# Mutations in a minibinder against a bacterial MaoC-like domain

The target was a bacterial MaoC-like domain-containing protein, and the sequence used may represent a single domain of it.

Target sequence: MQAQLKPSSKHVDFDTIMKYAAVTNDYNPIHVDKEFAARSPMGGIIAHGTMSVALIWQALRNTLGLEALNRVHLEIRFVQPVRIDDDVTGGGELRAASSPPVYDVWVRNAKGQTVIAGTAMVKAEGKAV

Starting design, a 92-residue minibinder: MRLVGIEERRRGGRPVVEAFVRRRDTGEELVLFRDDEEAFRARLEALLRSDDPALRRAALEFLDAFPFHFPFGDEEALEELLAAAEEARARQ

Predicted complex (target, then binder):
Amino acid sequence: MQAQLKPSSKHVDFDTIMKYAAVTNDYNPIHVDKEFAARSPMGGIIAHGTMSVALIWQALRNTLGLEALNRVHLEIRFVQPVRIDDDVTGGGELRAASSPPVYDVWVRNAKGQTVIAGTAMVKAEGKAV
Amino acid sequence: MRLVGIEERRRGGRPVVEAFVRRRDTGEELVLFRDDEEAFRARLEALLRSDDPALRRAALEFLDAFPFHFPFGDEEALEELLAAAEEARARQ
């Protein structure tokens, strides 16, 4: 198994968030209403959580291929939100001597802050029958 | 918290698509996304065929980002969605 996941990156601006709202039909005001978000505990617009999770799945897909994704058990924690004008990167590193293979996975912003931390366990190919 | 998946479910007898995380310690689910299955699929098809390349890209990225499983979906409708995705990729 490849030791490092091939990373996946995204620049998140307000237009990106609005396009994602259109795709998901998720117009929660924390994502799309700047005045509401500014008054919230978040202090401003935050991106949809699934946008960040997608970067981990994309890194897994880039590295392991599409069929392997059906064999991945993903556990994550949301640590910090993604804000307007953040650059975020999803990646992972194979945990040494893990069986079944386990990647430590993350999403990080350009400041090196953790957005998501977690693990991806890759189950065996189901003994291909 | 862990992400359990994106899957078709039934809510009041209607198929919906949900993305969710489930807390390991309590079993509580946080639904990050929910939509009617037919509306979700139709919306994705429309966005995949949009003249706006940014909308096509956003729809492709979403469709490709998760291990979708549609156990209750119309097989012909699923094939149409996948064909729209292939057309969108060719236009990118």

The site included a helical stretch of the target from K19 to T24, another helix carrying T50, V53, A54, W57 and R61, and a strand carrying H73 and E75. The starting binder met it mainly through its second helix, with further contacts from its first helix and its sheet.

All structures here were predicted, and every verdict on binding came from computed assessments of their interfaces, not from experiment. Each candidate was made from the best design so far, called the reference, and compared with it.

## R43H

R43, in the binder's first helix, hydrogen-bonded to the backbone of target A22 and V23 and lay against N25. Changing it to histidine was predicted to diminish binding sharply, and no reliable complex emerged. Arginine can donate several hydrogen bonds to the exposed carbonyls at the end of a helix, and histidine was probably too short to do the same.

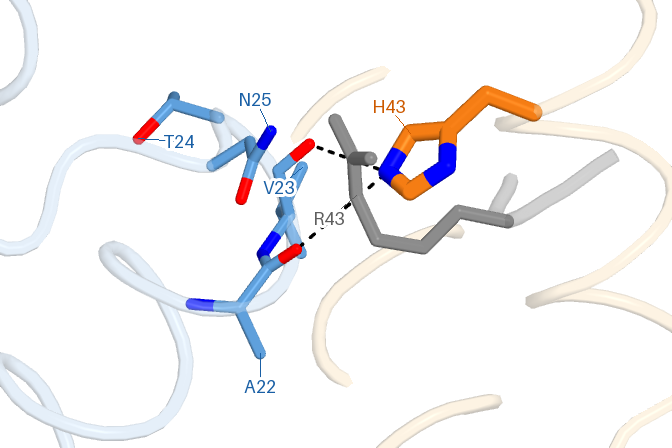
R43H near target A22, V23, T24 and N25, with the old side chain in gray, the new one in orange and target residues in blue. Dashes in these pictures mark polar contacts in a single prediction; the text counts only contacts that most of the models share.

## R2Y and D64S

Binder R2, in the first strand, rested on target H73 and hydrogen-bonded to it. Binder D64, in the second helix, held target R61 through a salt bridge, packing and a backbone hydrogen bond. The double mutant came out far behind in the prediction, with its placement uncertain. Serine cannot form a salt bridge and tyrosine may have fitted poorly beside the target strand, but the two effects could not be separated.

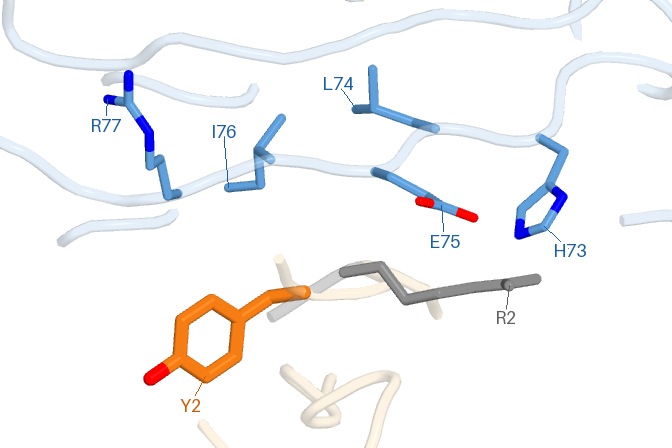
R2Y beside the target strand from H73 to R77.

## A58K

A58, in the binder's second helix, only grazed target K19 and V23. With lysine there, the modelled interface deteriorated severely and the binder had no dependable position. A long, positive side chain may have crowded this spot and repelled K19.

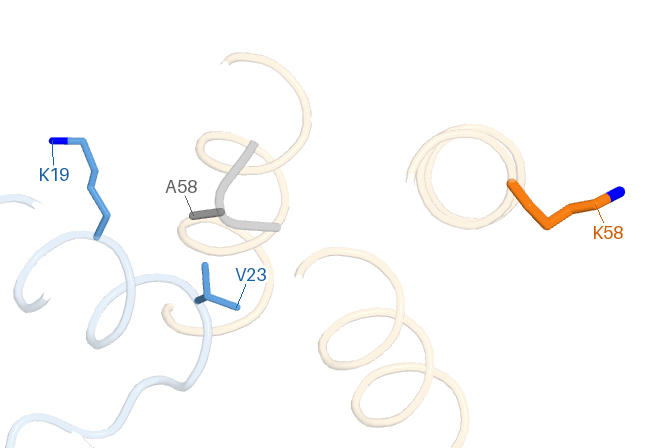
A58K laid onto the reference pose, with target K19 and V23.

## F66T

Binder F66 reached from the second helix to target T50, V53, A54 and W57. Threonine in its place was expected to hurt greatly, and the complex could not be modelled with confidence. A small, partly polar residue probably left bare the largely nonpolar patch that the ring had covered.

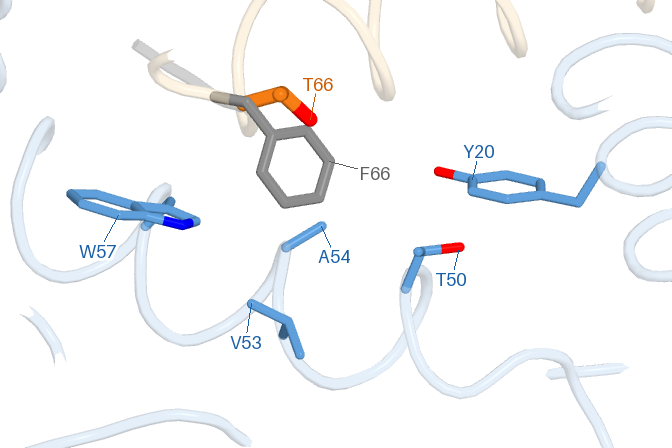
F66T with target Y20, T50, V53, A54 and W57.

## R24S and F62R

Binder R24, in a loop, formed a salt bridge with target E75, while F62, in the second helix, sat against target Y20, V23 and T24. Together these mutations were predicted to diminish binding heavily, leaving no trustworthy pose. Losing an ion pair or putting a charge into a mostly hydrophobic contact could each have been responsible.

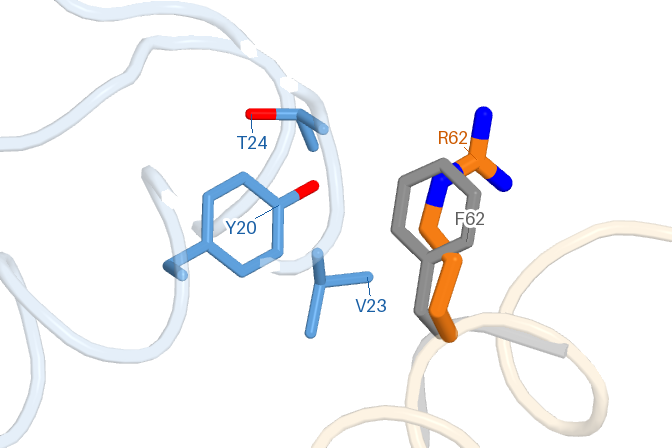
F62R with target Y20, V23 and T24.

## F62I

This candidate changed only binder F62, the ring against target Y20, V23 and T24. It fell far behind in the prediction and had no well-defined binding mode. Hydrophobicity alone was apparently insufficient: isoleucine branches close to the backbone and lacks the reach and flat face of phenylalanine.

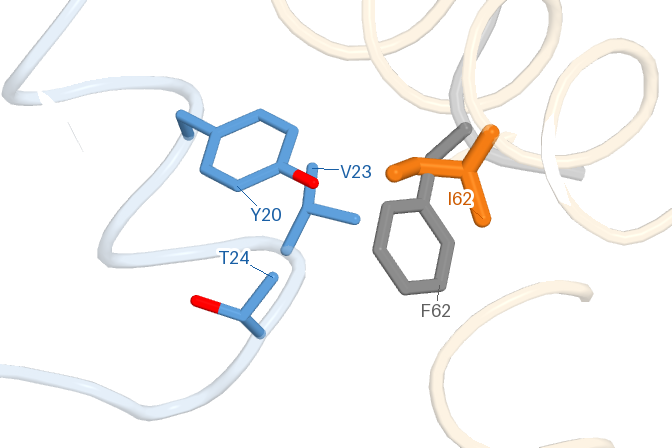
F62I with target Y20, V23 and T24.

## A54V

The binder's own A54, early in its second helix, made only glancing contact with target K19. Valine caused the modelled interface to deteriorate drastically, with no convincing placement. So light a contact did not explain the result, although valine is bulkier and less suited to a helix than alanine.

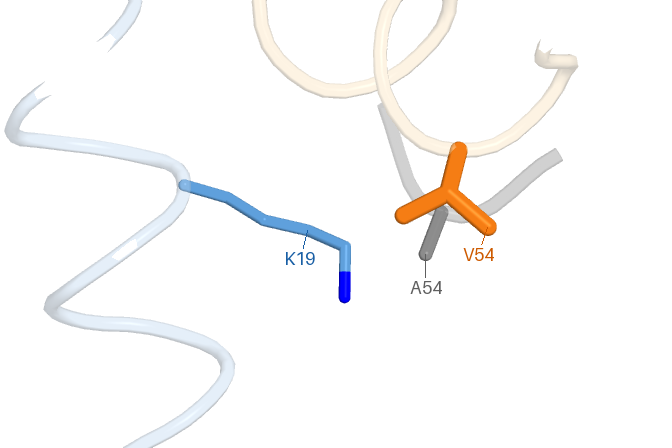
Binder A54V next to target K19.

## D35E and A65E

Binder D35, in the third strand, just brushed target N25, and binder A65, in the second helix, sat against target A54. The pair of glutamates was expected to hurt badly, and the pose became unreliable. Forcing a large charged group into an alanine-to-alanine contact seemed the likelier cause, but neither mutation was tried alone.

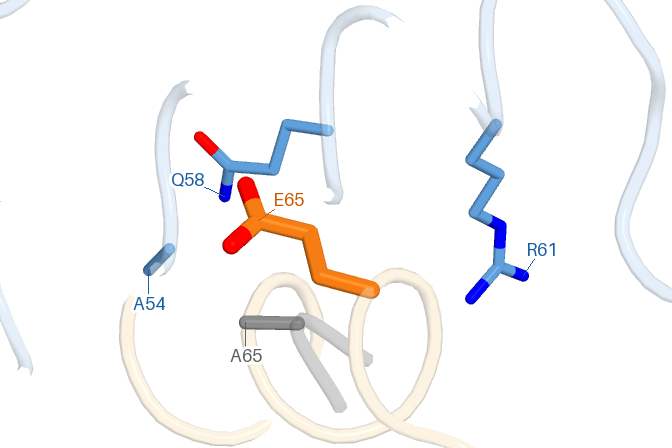
A65E laid onto the reference pose, with target A54, Q58 and R61.

## R2W

Binder R2, which packed on and hydrogen-bonded to target H73, was replaced with tryptophan. The candidate came out behind in the prediction. W2 only skimmed target L74, E75 and I76, although binder V4 gained a contact with L74. The rigid ring apparently offered little to replace the contacts of a flexible, polar side chain, and the starting design remained the reference.

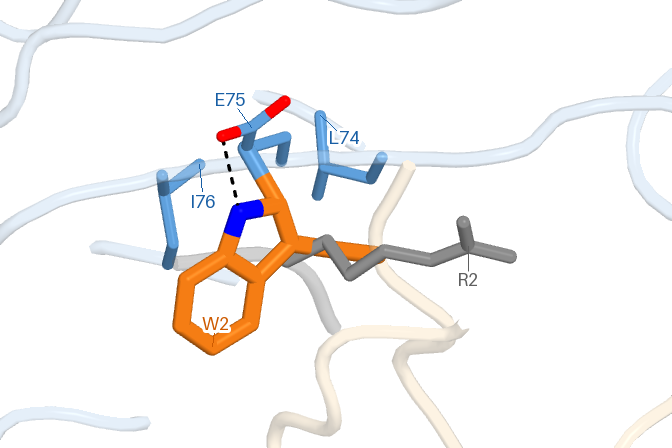
R2W with target L74, E75 and I76, the reference binder laid onto the new pose.

## H69R and L78R

Neither binder H69, in the second helix, nor L78, in the third, had a consistent contact with the target. With arginine at both positions, the modelled interface improved. R69 hydrogen-bonded to target N70, while R78 still made no lasting contact. The longer reach of R69 was a plausible explanation, though an indirect contribution from R78 could not be excluded. Both mutations were carried into the new reference.

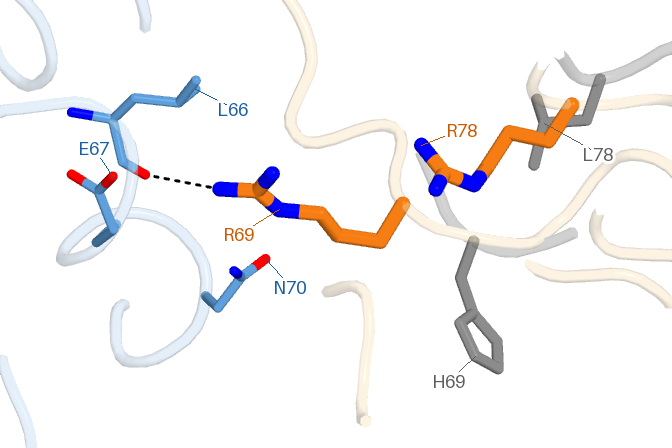
H69R and L78R, with target L66, E67 and N70.

## P67G

In the reference, binder P67 lay against target W57. Replacing it with glycine was predicted to boost binding. G67 had no stable target contact, but its neighbour, binder F68, now packed on target W57 and L69. Removing proline's constraint probably let this part of the second helix adjust and bring a larger hydrophobic group to the surface. This candidate became the reference.

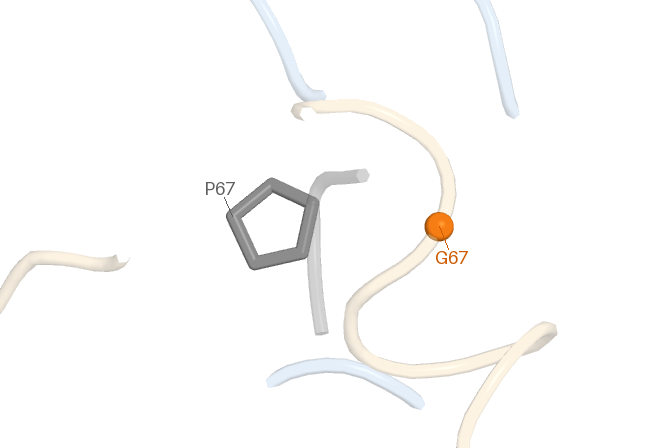
P67G with the previous binder laid onto the new pose and no target residue near enough to be drawn.

## V4F

V4, in the binder's first strand, touched target I76. The phenylalanine candidate came out far ahead in the prediction. F4 packed on target V53, W57, L74 and I76, and its backbone hydrogen-bonded to that of L74. Binder M1 gained contact with target A117 and binder V21 with I76, while binder R24 lost its packing on E75.

The ring seemed to fill a hydrophobic space between the target's helix and strand that valine could not span, which may also have helped the two proteins pair their strands. V4F was kept in the reference.

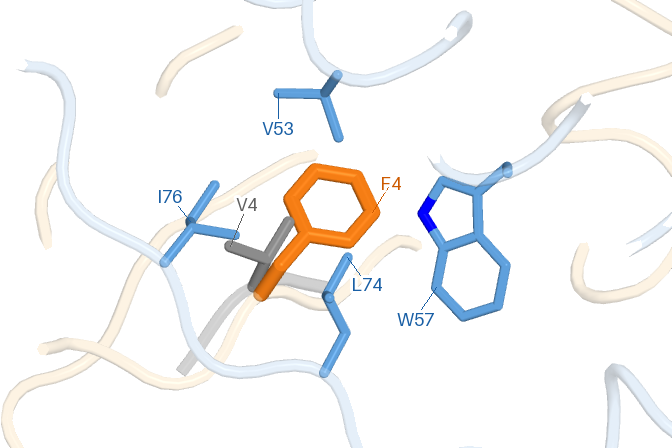
V4F with target V53, W57, L74 and I76.

## R69M

By this stage, binder R69 hydrogen-bonded to the backbone of target V72. Methionine left predicted binding essentially unchanged. M69 packed on target W57 instead, suggesting that a nonpolar contact could make up for the polar one. The reference kept R69.

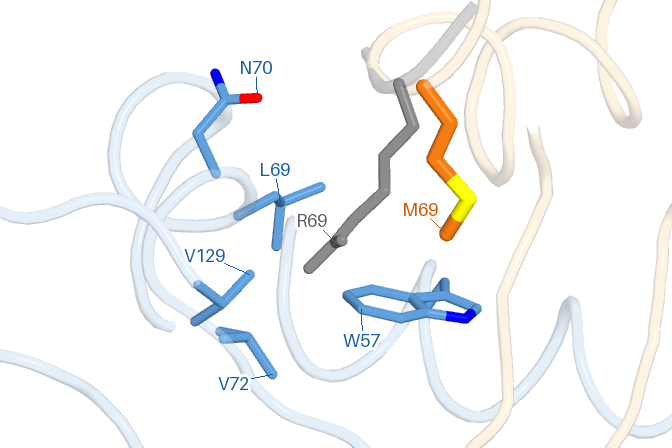
Binder R69M with target W57, L69, N70, V72 and V129.

## R69P

The same binder arginine, with its hydrogen bond to the V72 backbone, was next changed to proline. The modelled interface deteriorated sharply, and no credible pose was found. Since methionine had been tolerated, the missing side-chain hydrogen bond was unlikely to be the whole cause. Proline more probably distorted the helix next to binder F66 and F68.

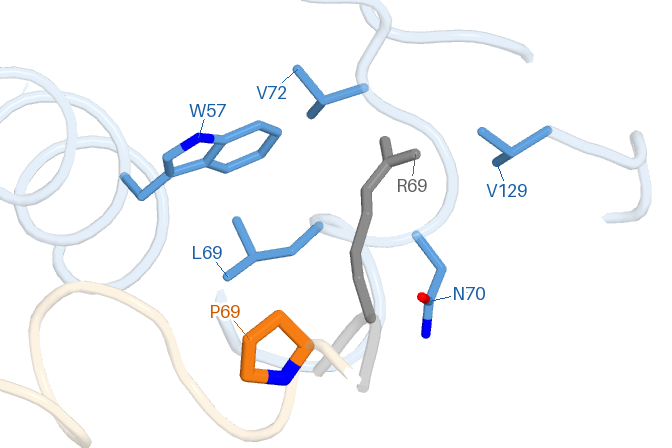
Binder R69P laid onto the reference pose, with target W57, L69, N70, V72 and V129.

## R2T and A58D

Binder R2 now formed a backbone-to-backbone hydrogen bond with target I76, and binder A58 packed on target K19. These two mutations were expected to hurt substantially, and were not kept. T2 retained the backbone bond and added a side-chain hydrogen bond to the I76 backbone. D58 only brushed target K10, K19, Y20 and V23, while binder D64 traded its backbone hydrogen bond to target R61 for a salt bridge.

Aspartate formed no salt bridge with K19. Alongside A58K, this hinted that position 58 suited a small uncharged residue, although threonine may have shared the blame.

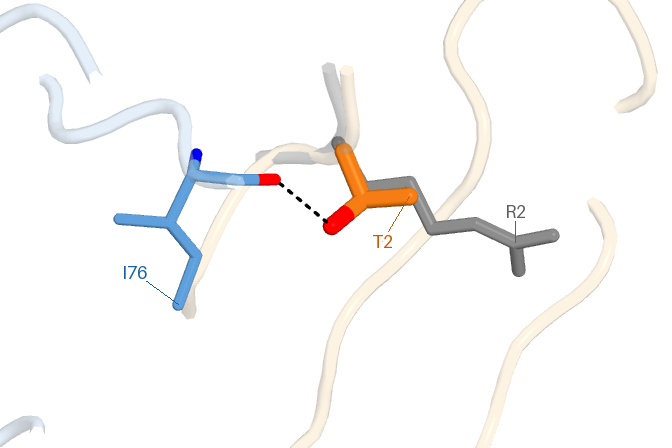
R2T beside target I76.

## R2K

Here lysine alone replaced binder R2, whose backbone paired with target I76. The candidate finished about level in the prediction, and the reference stood. K2 preserved the bond, as expected for a main-chain interaction. Every candidate with a long, positive side chain swapped out of this position had fared worse, so length or charge may have mattered, though only R2W had tested that alone, on an earlier design.

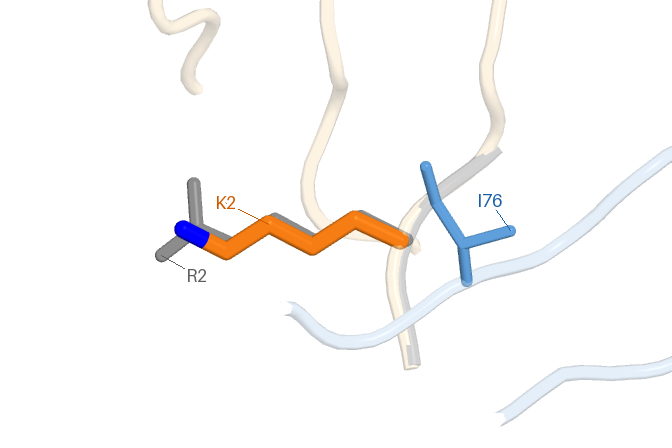
R2K beside target I76.

## L55M and F62M

In the binder's second helix, L55 rested on target K19, and F62 on Y20 and V23. Methionine at both positions was predicted to diminish binding. M55 still touched K19, M62 contacted Y20, V23 and T24, and binder D64 gained a salt bridge with target R61, so the contacts alone did not account for the decline. A flexible chain may have packed less firmly than the ring, consistent with the other changes at position 62, but L55M could also have contributed.

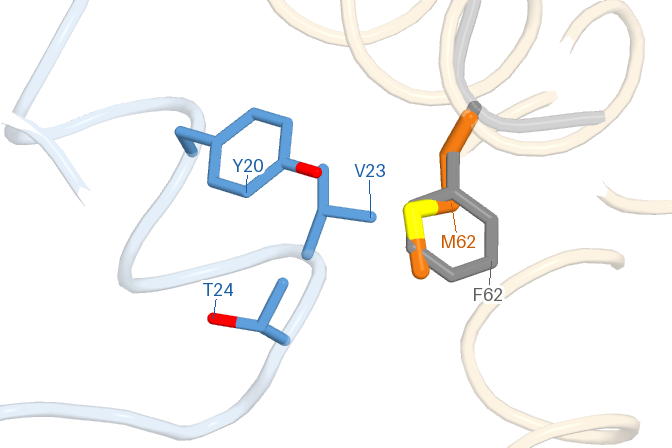
F62M with target Y20, V23 and T24.

## The final design

The best design overall was the V4F candidate, which also carried P67G, H69R and L78R. It came out far ahead of the starting design in the prediction, and its interface was modelled with confidence.

Final sequence: MRLFGIEERRRGGRPVVEAFVRRRDTGEELVLFRDDEEAFRARLEALLRSDDPALRRAALEFLDAFGFRFPFGDEEAREELLAAAEEARARQ

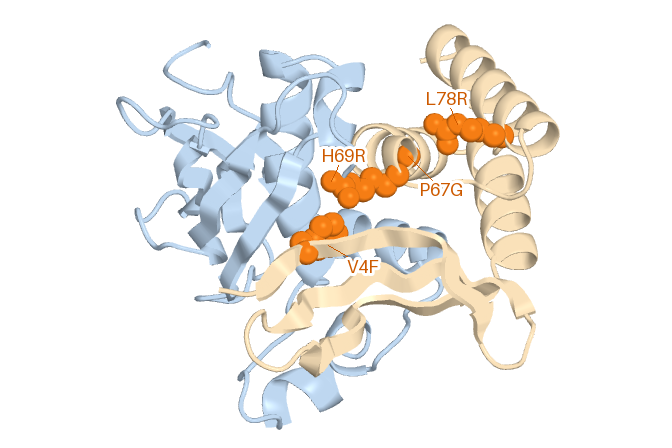
The whole final complex, with the target in pale blue, the binder in pale orange and side chains that differ from the start as orange spheres.

## What the target wants from a binder

The predictions favored aromatic side chains on the target's hydrophobic surface: binder F4 between V53, W57, L74 and I76, F66 over T50, V53, A54 and W57, and F62 against Y20 and V23. Glycine at binder position 67 was preferred to proline, apparently because it let F68 reach target W57 and L69.

Around this core, the models favored arginine at binder position 43 for the backbone of target A22 and V23, and a first strand paired with target L74 and I76. Binder position 2 accepted arginine or lysine, and position 69 arginine or methionine. Alanine was the safest choice at binder positions 54, 58 and 65, although the evidence for 65 came from a double mutant.

The predictions argued against adding bulk or charge at those alanines, giving up the rings at binder positions 62 and 66, shortening R43, and placing tryptophan at position 2 or proline at position 69.